# Fitting a minibinder to a Schistosoma RNA methyltransferase

A protein surface that mixes oily side chains with charged and polar groups poses a chemical problem: a binder must cover the former without stripping water from the latter and leaving them unpaired. Here that surface belongs to the rRNA adenine N(6)-methyltransferase of Schistosoma, and the binder has 63 residues. All structures and outcomes are model predictions, so experiments might show something different.

Target sequence: MGTQMDIYRQDILKFNCEGIFPISSMTGAGAWDESPEVVNSNLVKSTSENQNETALEKISSPRLCVIGNLPFNISTPLISQWLHDIAERRGIWRYGRVPLTLTFQKEVAERLAADVWDEQRSRLSVMSQAYCDVKYMKDIPGTAFVPPPKVDVGVVRLIPLKQPLIPVPYPYVEKLVRQAFHFRQKQIVRCLETLFPSNRPELVIQLFKEAGVQPAKQCIQLTMSEFRDLCFVYHRICQIEPDVFDFDYQTRVNLPLWYNRKKIQREMLDSPTGLTANRVRQEIYGFSQ

Starting binder: MSDNIRPPFIDLSGKSLPESFYEKQFRKMYRLIYGKDSDAPEGTDYFYIDNFTLYSKKELKKK

Predicted structure:
Amino acid sequence: MGTQMDIYRQDILKFNCEGIFPISSMTGAGAWDESPEVVNSNLVKSTSENQNETALEKISSPRLCVIGNLPFNISTPLISQWLHDIAERRGIWRYGRVPLTLTFQKEVAERLAADVWDEQRSRLSVMSQAYCDVKYMKDIPGTAFVPPPKVDVGVVRLIPLKQPLIPVPYPYVEKLVRQAFHFRQKQIVRCLETLFPSNRPELVIQLFKEAGVQPAKQCIQLTMSEFRDLCFVYHRICQIEPDVFDFDYQTRVNLPLWYNRKKIQREMLDSPTGLTANRVRQEIYGFSQ
Amino acid sequence: MSDNIRPPFIDLSGKSLPESFYEKQFRKMYRLIYGKDSDAPEGTDYFYIDNFTLYSKKELKKK
């Protein structure tokens, strides 16, 4: 007798979904936008908008979705990997805009859905909202689980966007957003100067001037449009000077603080433009750290 | 749903259990998320991922 399910006992982070469903499983509104139907200009459909929508709904069935009740220790790494897969339309998202409905610790669910100015706004907030429509669906009390967790559970639905809010290649978005939240209490100019070698302060000036973003803001105060504009400029800088993207600011604390400061100061003194990071911030907006 | 198109269940628990248990887990979790009167719609395909943390898991204690 055939089974009702195919059961896979393997590491979800390495799971290969190729060949499980037809590649056309998601159609119509659930498909990616590279095959849009031109509804209002070329259609010989005699139909009212309702009839056209009904036909499109039939084409888009059956739906494919992801439902997960995840261990808390893998839910954050897993969603981070899946956001990358969504951005590149790979893995499960080769099938289309496959929606996710996942359980998280309540704090993590709040971070995914956090708005501008929310204290919970984080790297996960910006990354998830760059690629998905994110909805905090409901709380599930911990008493619904055995053993009950010490915290409540949040259910989050993520629906991949037809067009990402930050249409910049994923590695540049990920790196910029990661640096933006690395020093949460600092002004954003201080966070994003770590994208560039310390002897290139003119690139920091270029980033903020061309993006039109106030350097004195903190990371939780930036809108998705401000992150988009920063990512556009950052990507353009890296296209012109590819070595800039390869720069990796060391943020580990295993070196003495005085050693790192002296090295940074010497690199700033050797800047080709003669500008320092503090002078750059003063010239852009007339402030100091 | 054809035999070539079956809902995948990704079992994070590492336990070997009867298939009827996995179907019960999916239905319980679906109702927990979408409401007690909800069932999975017919014709919907899904990837379901679970480590079996739902309540009332006597079968999980066997073996």
């Amino acid at each position: 007798m055939g089974t009702q399910m195919d059961i896979y006992r393997q590491d979800i982070l390495k799971f290969n979904c190729e060949g499980i469903f037809p590649i056309s499983s998601m159609t119509g509104a659930g498909a990616w936008d590279e095959s849009p139907e031109v509804v209002n200009s070329n259609l010989v459909k005699s139909t009212s908008e309702n009839q056209n929508e009904t036909a499109l709904e039939k084409i888009s069935s059956p739906r494919l979705c992801v439902i997960g009740n995840l261990p808390f220790n893998i839910s954050t790494p897993l969603i981070s990997q899946w956001l990358h897969d969504i951005a590149e339309r790979r893995g499960i998202w080769r099938y289309g805009r496959v929606p996710l409905t996942l359980t998280f610790q309540k704090e993590v669910a709040e971070r995914l859905a956090a708005d501008v100015w929310d204290e919970q706004r984080s790297r996960l907030s910006v990354m998830s909202q760059a690629y998905c429509d994110v909805k905090y669906m409901k709380d599930i009390p911990g008493t619904a689980f055995v053993p009950p967790p010490k915290v409540d559970v949040g259910v989050v639905r993520l629906i991949p966007l037809k067009q990402p809010l930050i249409p910049v290649p994923y590695p540049y978005v990920e790196k910029l957003v990661r640096q933006a939240f690395h020093f949460r209490q600092k002004q954003i100019v201080r966070c994003l100067e770590t994208l560039f070698p310390s002897n290139r302060p003119e690139l920091v000036i270029q980033l903020f001037k061309e993006a039109g973003v106030q350097p004195a803001k903190q990371c939780i105060q930036l809108t998705m449009s401000e992150f988009r504009d920063l990512c556009f400029v950052y990507h353009r800088i890296c296209q012109i000077e590819p070595d800039v993207f390869d720069f990796d600011y060391q943020t580990r604390v295993n070196l003495p603080l005085w050693y790192n400061r002296k090295k940074i100061q010497r690199e700033m003194l050797d800047s080709p433009t003669g500008l320092t990071a503090n002078r750059v911030r003063q010239e852009i907006y007339g402030f100091s750290q | 749903m054809s035999d070539n198109i079956r809902p995948p269940f990704i079992d994070l628990s590492g336990k070997s259990l009867p298939e009827s248990f996995y179907e019960k887990q999916f239905r319980k979790m679906y109702r927990l998320i979408y409401g007690k009167d909800s069932d999975a719609p017919e014709g919907t395909d899904y990837f379901y991922i679970d480590n079996f943390t739902l309540y009332s898991k006597k079968e999980l204690k066997k073996k």

Each trial edits the parent sequence, the best design so far.

## The strands and loops

What does R6K/T44I, in the binder's first strand and a loop, do? Predicted binding is about the same. Neither version docks reliably, so there are no contacts to compare.

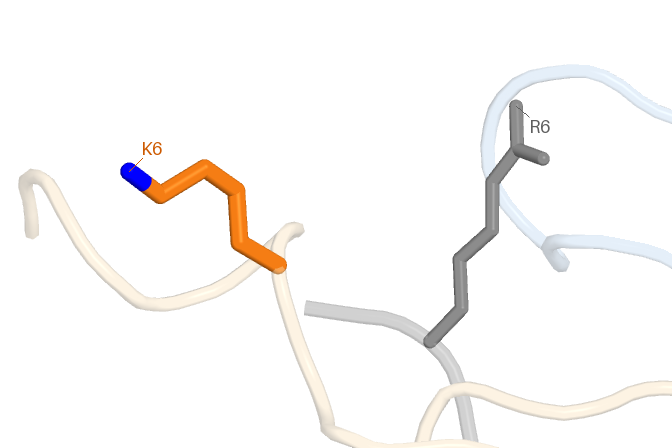
R6K with the old binder overlaid on the new pose, old side chain gray and new orange; target residues, blue in these close-ups, are too distant to appear. The close-ups each come from a single predicted structure, whose polar contacts are dashed; a bond that most other predictions lack is treated as absent in the text.

What about R6K/F9Y, both in the first strand? Again the prediction hardly moves. Keeping a positive charge and adding a ring hydroxyl leaves the binder's placement unresolved.

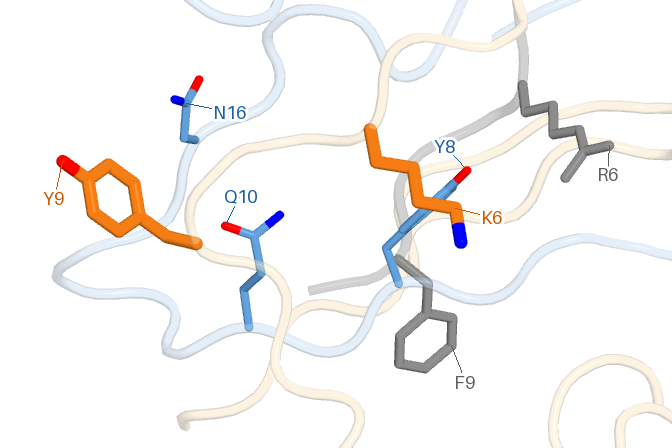
R6K/F9Y near target Tyr8, Gln10 and Asn16, old binder overlaid on the new pose.

How does I10V/F47K, one edit in each strand, compare? Predicted binding stays level. Val10 finds no lasting partner, while Lys47 forms a salt bridge with target Asp6, hydrogen-bonds to the Ile20 backbone and touches Tyr8 and Phe21. These contacts bring no clear advantage, so the start remains the parent.

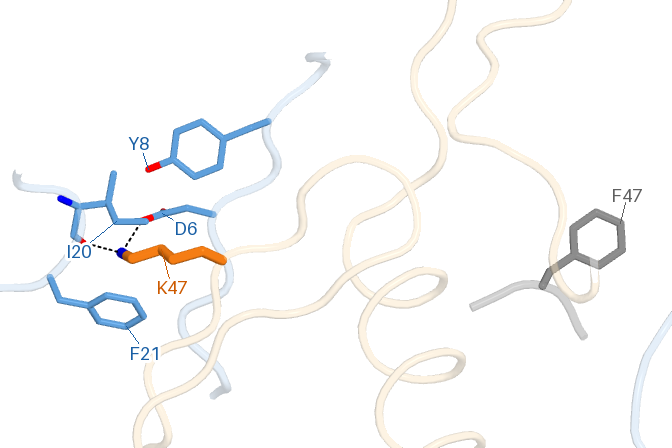
F47K with target Asp6, Tyr8, Ile20 and Phe21, old binder overlaid on the new pose.

What follows from N4K/Y55K, in two loops? The predicted gain is large, and both edits enter the parent sequence. The binder now has a defined pose, with Lys55 lying along target Thr143 to Val146 and hydrogen-bonding to the backbones of Thr143 and Ala144. Lys4 makes no consistent contact, suggesting that Lys55 matters more, though neither is tested alone.

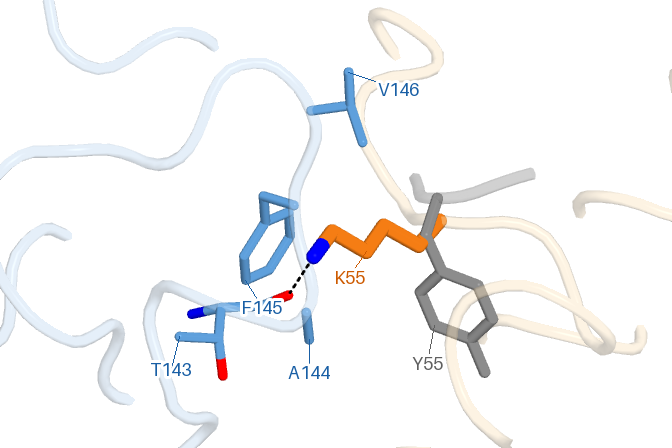
Y55K with target Thr143, Ala144, Phe145 and Val146.

How does the loop pair S16N/L54Y fare? Predicted binding is weaker. Binder position 16 only grazes target Arg9 either way, but Tyr54 gives up the contact Leu54 had with target Phe145, perhaps because the larger, polar ring fits poorly. Contacts also rearrange along the binder's first helix.

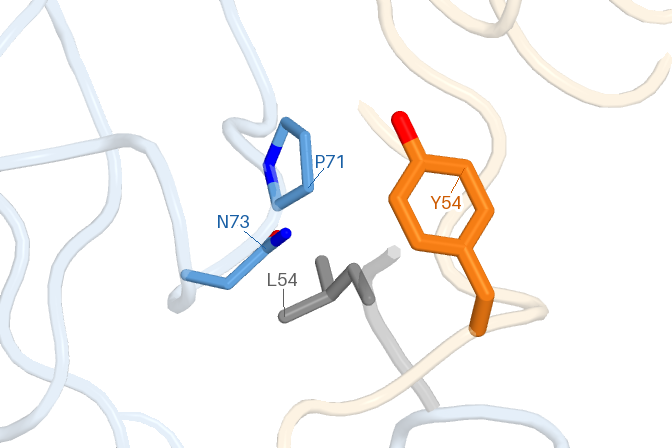
L54Y near target Pro71 and Asn73, old binder overlaid on the new pose.

## The first helix and its neighbors

What happens with Y22W/Y34R, both in the first helix? A large predicted loss follows, and the pose becomes uncertain. Binder Tyr22 rested on target Met5 and Ile7 and hydrogen-bonded to Arg9, while binder Tyr34 hydrogen-bonded to target Thr101. Bulkier tryptophan and charged arginine may be unable to reproduce that geometry.

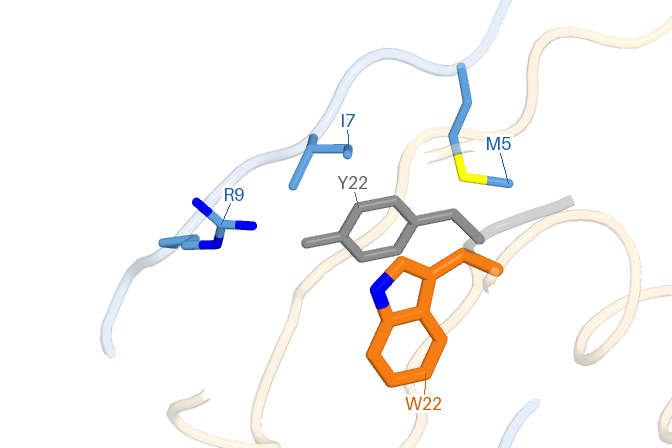
Y22W with target Met5, Ile7 and Arg9.

And R6E/Y22L, spanning strand and helix? The model predicts weaker binding, with a shifted pose. Binder Arg6 had a salt bridge with target Asp6, which glutamate would tend to repel, and Glu6 keeps no regular contact. Leu22 still touches target Met5 and Ile7 but cannot hydrogen-bond to Arg9. Either change could be responsible.

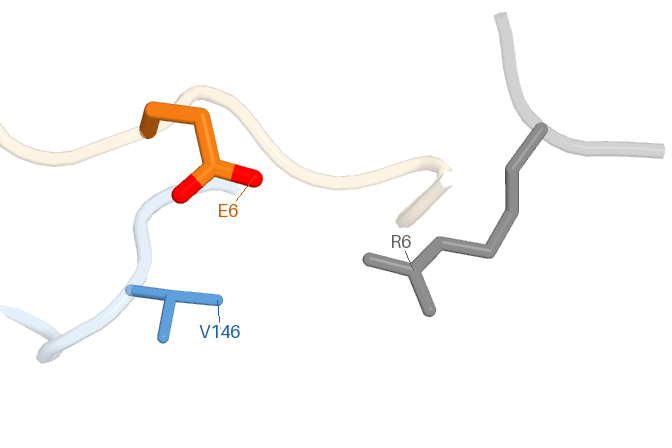
R6E near target Val146, old binder overlaid on the new pose.

What comes of E19N/Y48F, in the helix and second strand? Predicted binding is far weaker, with no dependable placement. Binder Glu19 only brushed target Thr3 and Met5, and binder Tyr48 leaned on target Ile67, as phenylalanine also could. These contacts do not explain the result.

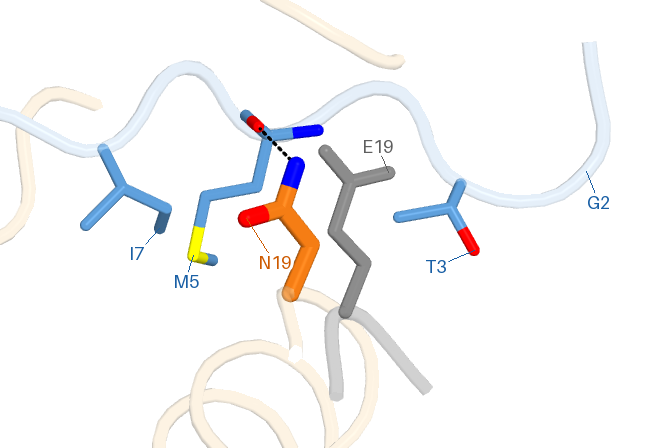
E19N with target Gly2, Thr3, Met5 and Ile7.

## Across the binding face

What is the effect of K55L/L60M, in a loop and the second helix? It is a predicted loss. Leu55 merely skims target Val146, without the hydrogen bonds Lys55 made, and Met60 loses Leu60's contact with target Ala144. Both edits appear to loosen the hold on the same stretch of target.

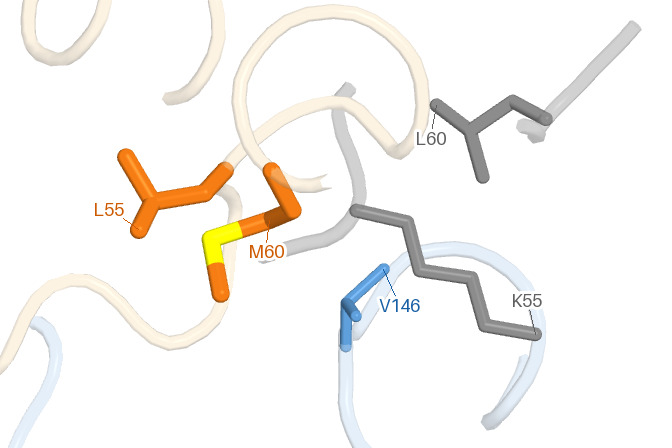
K55L/L60M near target Val146, old binder overlaid on the new pose.

How do the strands respond to P7E/F47Y? Predicted binding weakens, and the pose is no longer reliable. Binder Pro7 made a backbone hydrogen bond with target Asp6, a potentially unfavorable neighbor for glutamate. Binder Phe47 sat among target Phe15, Cys17, Phe21, Val66, Ile92 and Tyr95, a largely oily pocket where a hydroxyl may go unpaired.

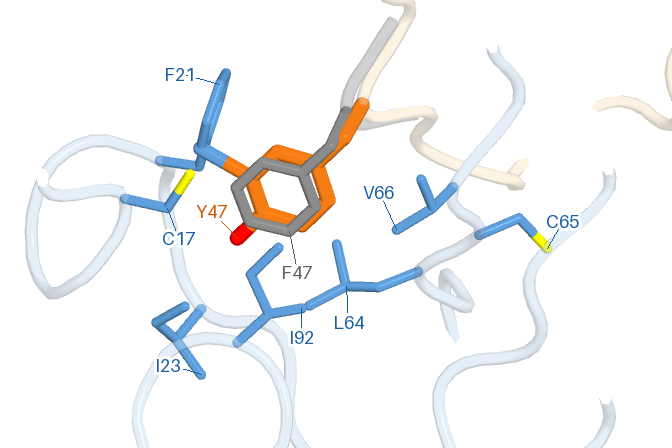
F47Y with target Cys17, Phe21, Ile23, Leu64, Cys65, Val66 and Ile92.

What does I10V/I33W, in strand and helix, bring? The predicted loss is large, and docking becomes doubtful. Binder Ile10 touched target Ile12 and Phe15, and binder Ile33 fitted against target Ile67, Thr101 and Val155. Valine may underfill the first site, or tryptophan may crowd the second.

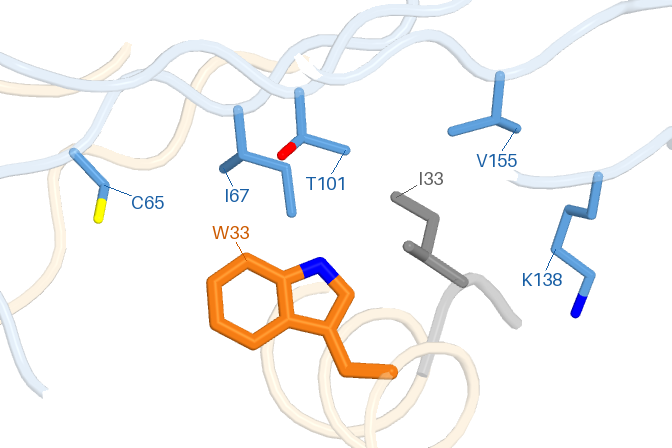
I33W with target Cys65, Ile67, Thr101, Lys138 and Val155, variant overlaid on the earlier pose.

Where does L32G/K55L, in helix and loop, lead? It leads to much weaker predicted binding and no settled pose. Binder Leu32 covered target Ile140, and its backbone hydrogen-bonded to Lys138. Glycine removes that cover and may destabilize the helix, while Leu55 again lacks lysine's polar tip.

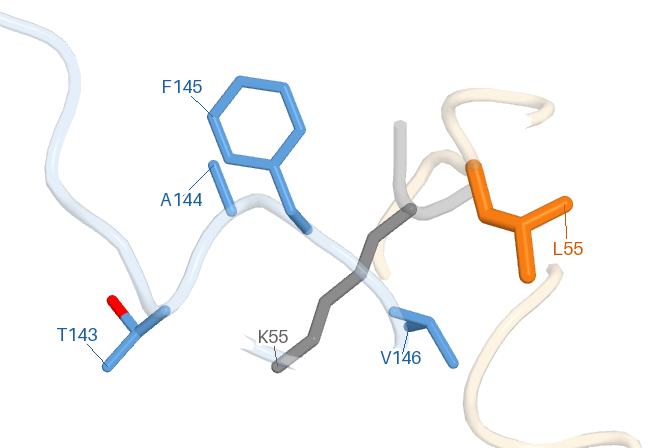
K55L with target Thr143 to Val146, variant overlaid on the earlier pose.

How does F9L/L32R, in strand and helix, turn out? Predicted binding falls steeply, and the placement is uncertain. Binder Phe9 lay over target Met5 and Ile7 while pairing its backbone with Asp6 and Tyr8. Leucine offers less surface there, and Arg32 could bring positive charge close to target Lys138.

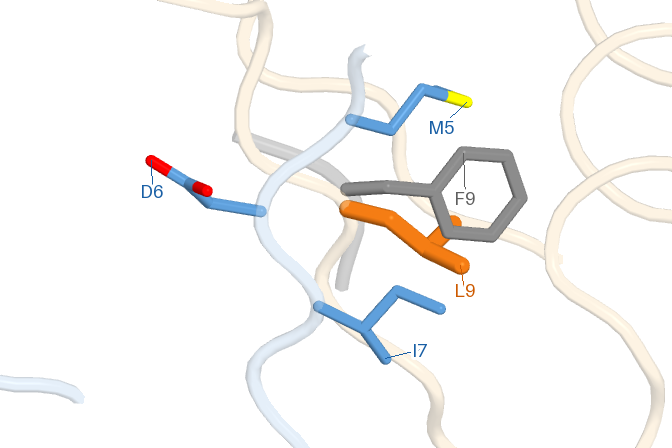
F9L with target Met5, Asp6 and Ile7.

What of L32Q/D50N, in the helix and second strand? This is another large predicted loss without a trustworthy pose. Glutamine is a polar substitute for leucine beside target Ile140, and asparagine may alter binder Asp50's hydrogen bond to target Asn69. Every Leu32 replacement comes with a second edit, so its importance remains an inference.

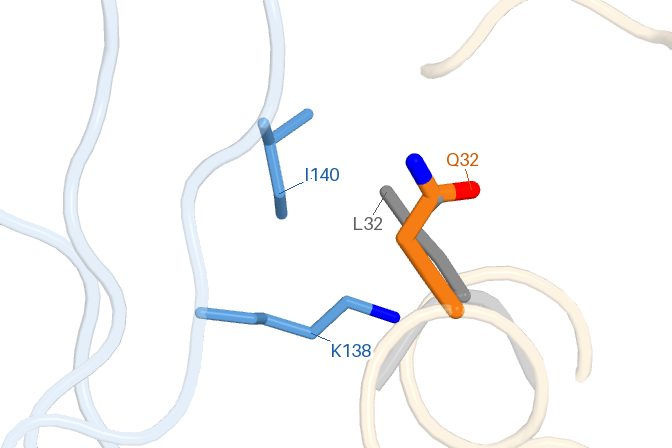
L32Q with target Lys138 and Ile140.

## The strand edges

What does P7V/F47I do to the two strands? Predicted binding is much stronger, and both edits join the parent sequence. Val7 keeps the backbone bond to target Asp6, adds one to Gln4 and touches Met5, while binder Ile5 now pairs with target Gly2 and Gln4. Ile47 retains backbone bonds to target Cys65 and Ile67 and nestles among Phe21, Leu64, Val66 and Ile92.

Unlike proline, valine has a backbone NH to donate. So does the glutamate tried earlier, but valine and isoleucine are also nonpolar and beta-branched, which suits strands. That may explain the gain, though the two edits cannot be separated.

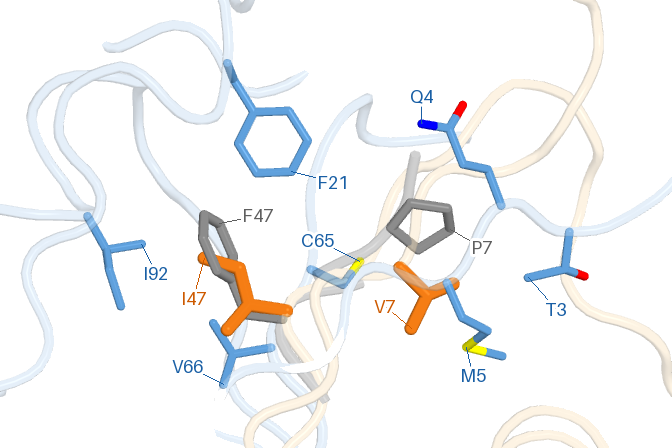
F47I/P7V with target Thr3, Gln4, Met5, Phe21, Cys65, Val66 and Ile92.

How does T44I/Y48F, in and just before the second strand, perform? The model gives a large predicted loss. Ile44 trades threonine's hydrogen bond to the target Pro62 backbone for contact with Cys65. Phe48 keeps target Ile67 and adds Gly68, but elsewhere binder Tyr22 loses its bond to target Arg9. Both trials containing Y48F fare badly, hinting at a role for that hydroxyl which the contacts do not reveal.

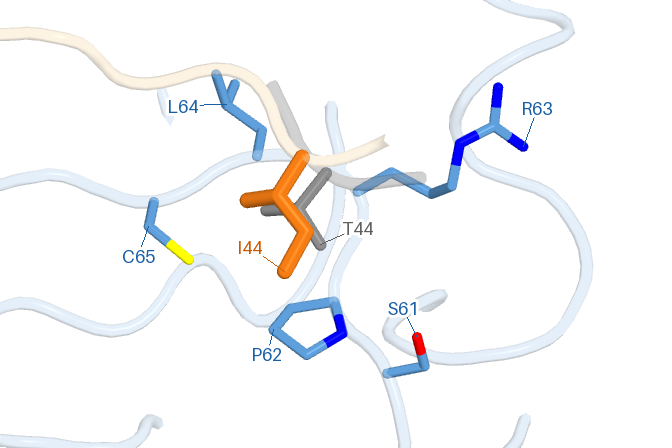
T44I with target Ser61, Pro62, Arg63, Leu64 and Cys65.

What changes with P8I/E23D, in strand and helix? Predicted binding is essentially unchanged, so the parent stays. Ile8 adds target Asp6 and Phe15 to proline's contacts with Tyr8, Ile20 and Phe21. The shorter Asp23 keeps the hydrogen bond to target Thr3 but loses contact with Met5. These differences may cancel, or each may matter little.

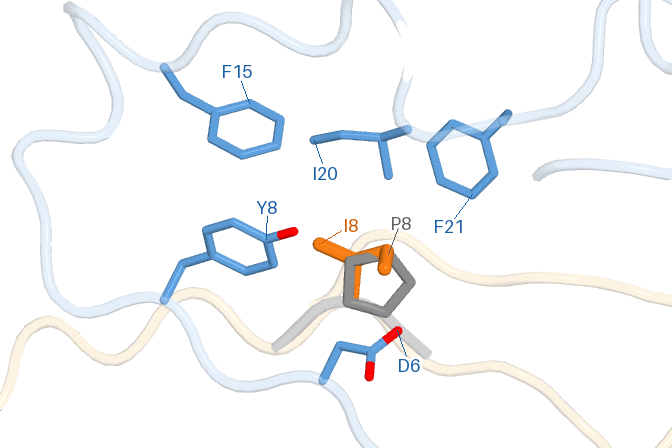
P8I with target Asp6, Tyr8, Phe15, Ile20 and Phe21.

## What this target wants

The best design carries N4K/P7V/F47I/Y55K, with a confidently modelled interface and far stronger predicted binding than the start.

Final binder: MSDKIRVPFIDLSGKSLPESFYEKQFRKMYRLIYGKDSDAPEGTDYIYIDNFTLKSKKELKKK

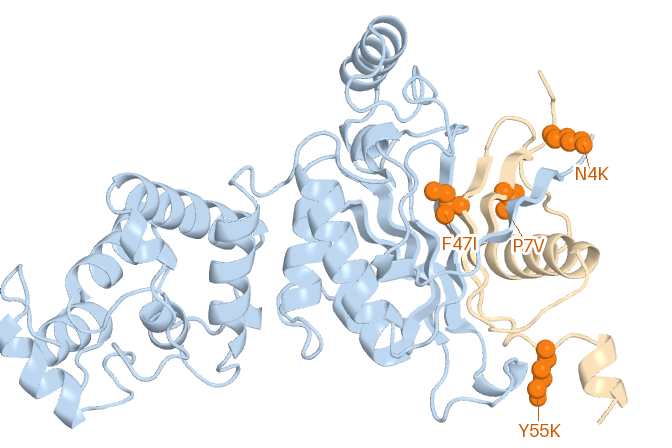
The final complex, target pale blue and binder pale orange, with side chains that differ from the start as orange spheres.

The predictions favor backbone pairing along two target segments: binder positions 5 to 11 with target Gly2 to Tyr8, and positions 45 to 49 with target Arg63 to Asn69. Branched, nonpolar side chains suit binder positions 7 and 47, while Phe9, Ile10, Leu32, Ile33 and Leu54 cover oily patches.

Polar groups are favored where they have partners: binder Arg6 with target Asp6, Tyr22 with Arg9, Tyr34 with Thr101, Thr44 with the Pro62 backbone, Asp50 with Asn69, and Lys55 with the Thr143 backbone. Binder Tyr48 also seems worth keeping.

Because the edits come in pairs, the cautions are provisional. The predictions argue against acids near target Asp6, larger rings at binder positions 22, 33 and 54, a hydroxyl at 47, glycine or polar residues at 32, and trading hydrogen-bonding side chains for purely oily ones.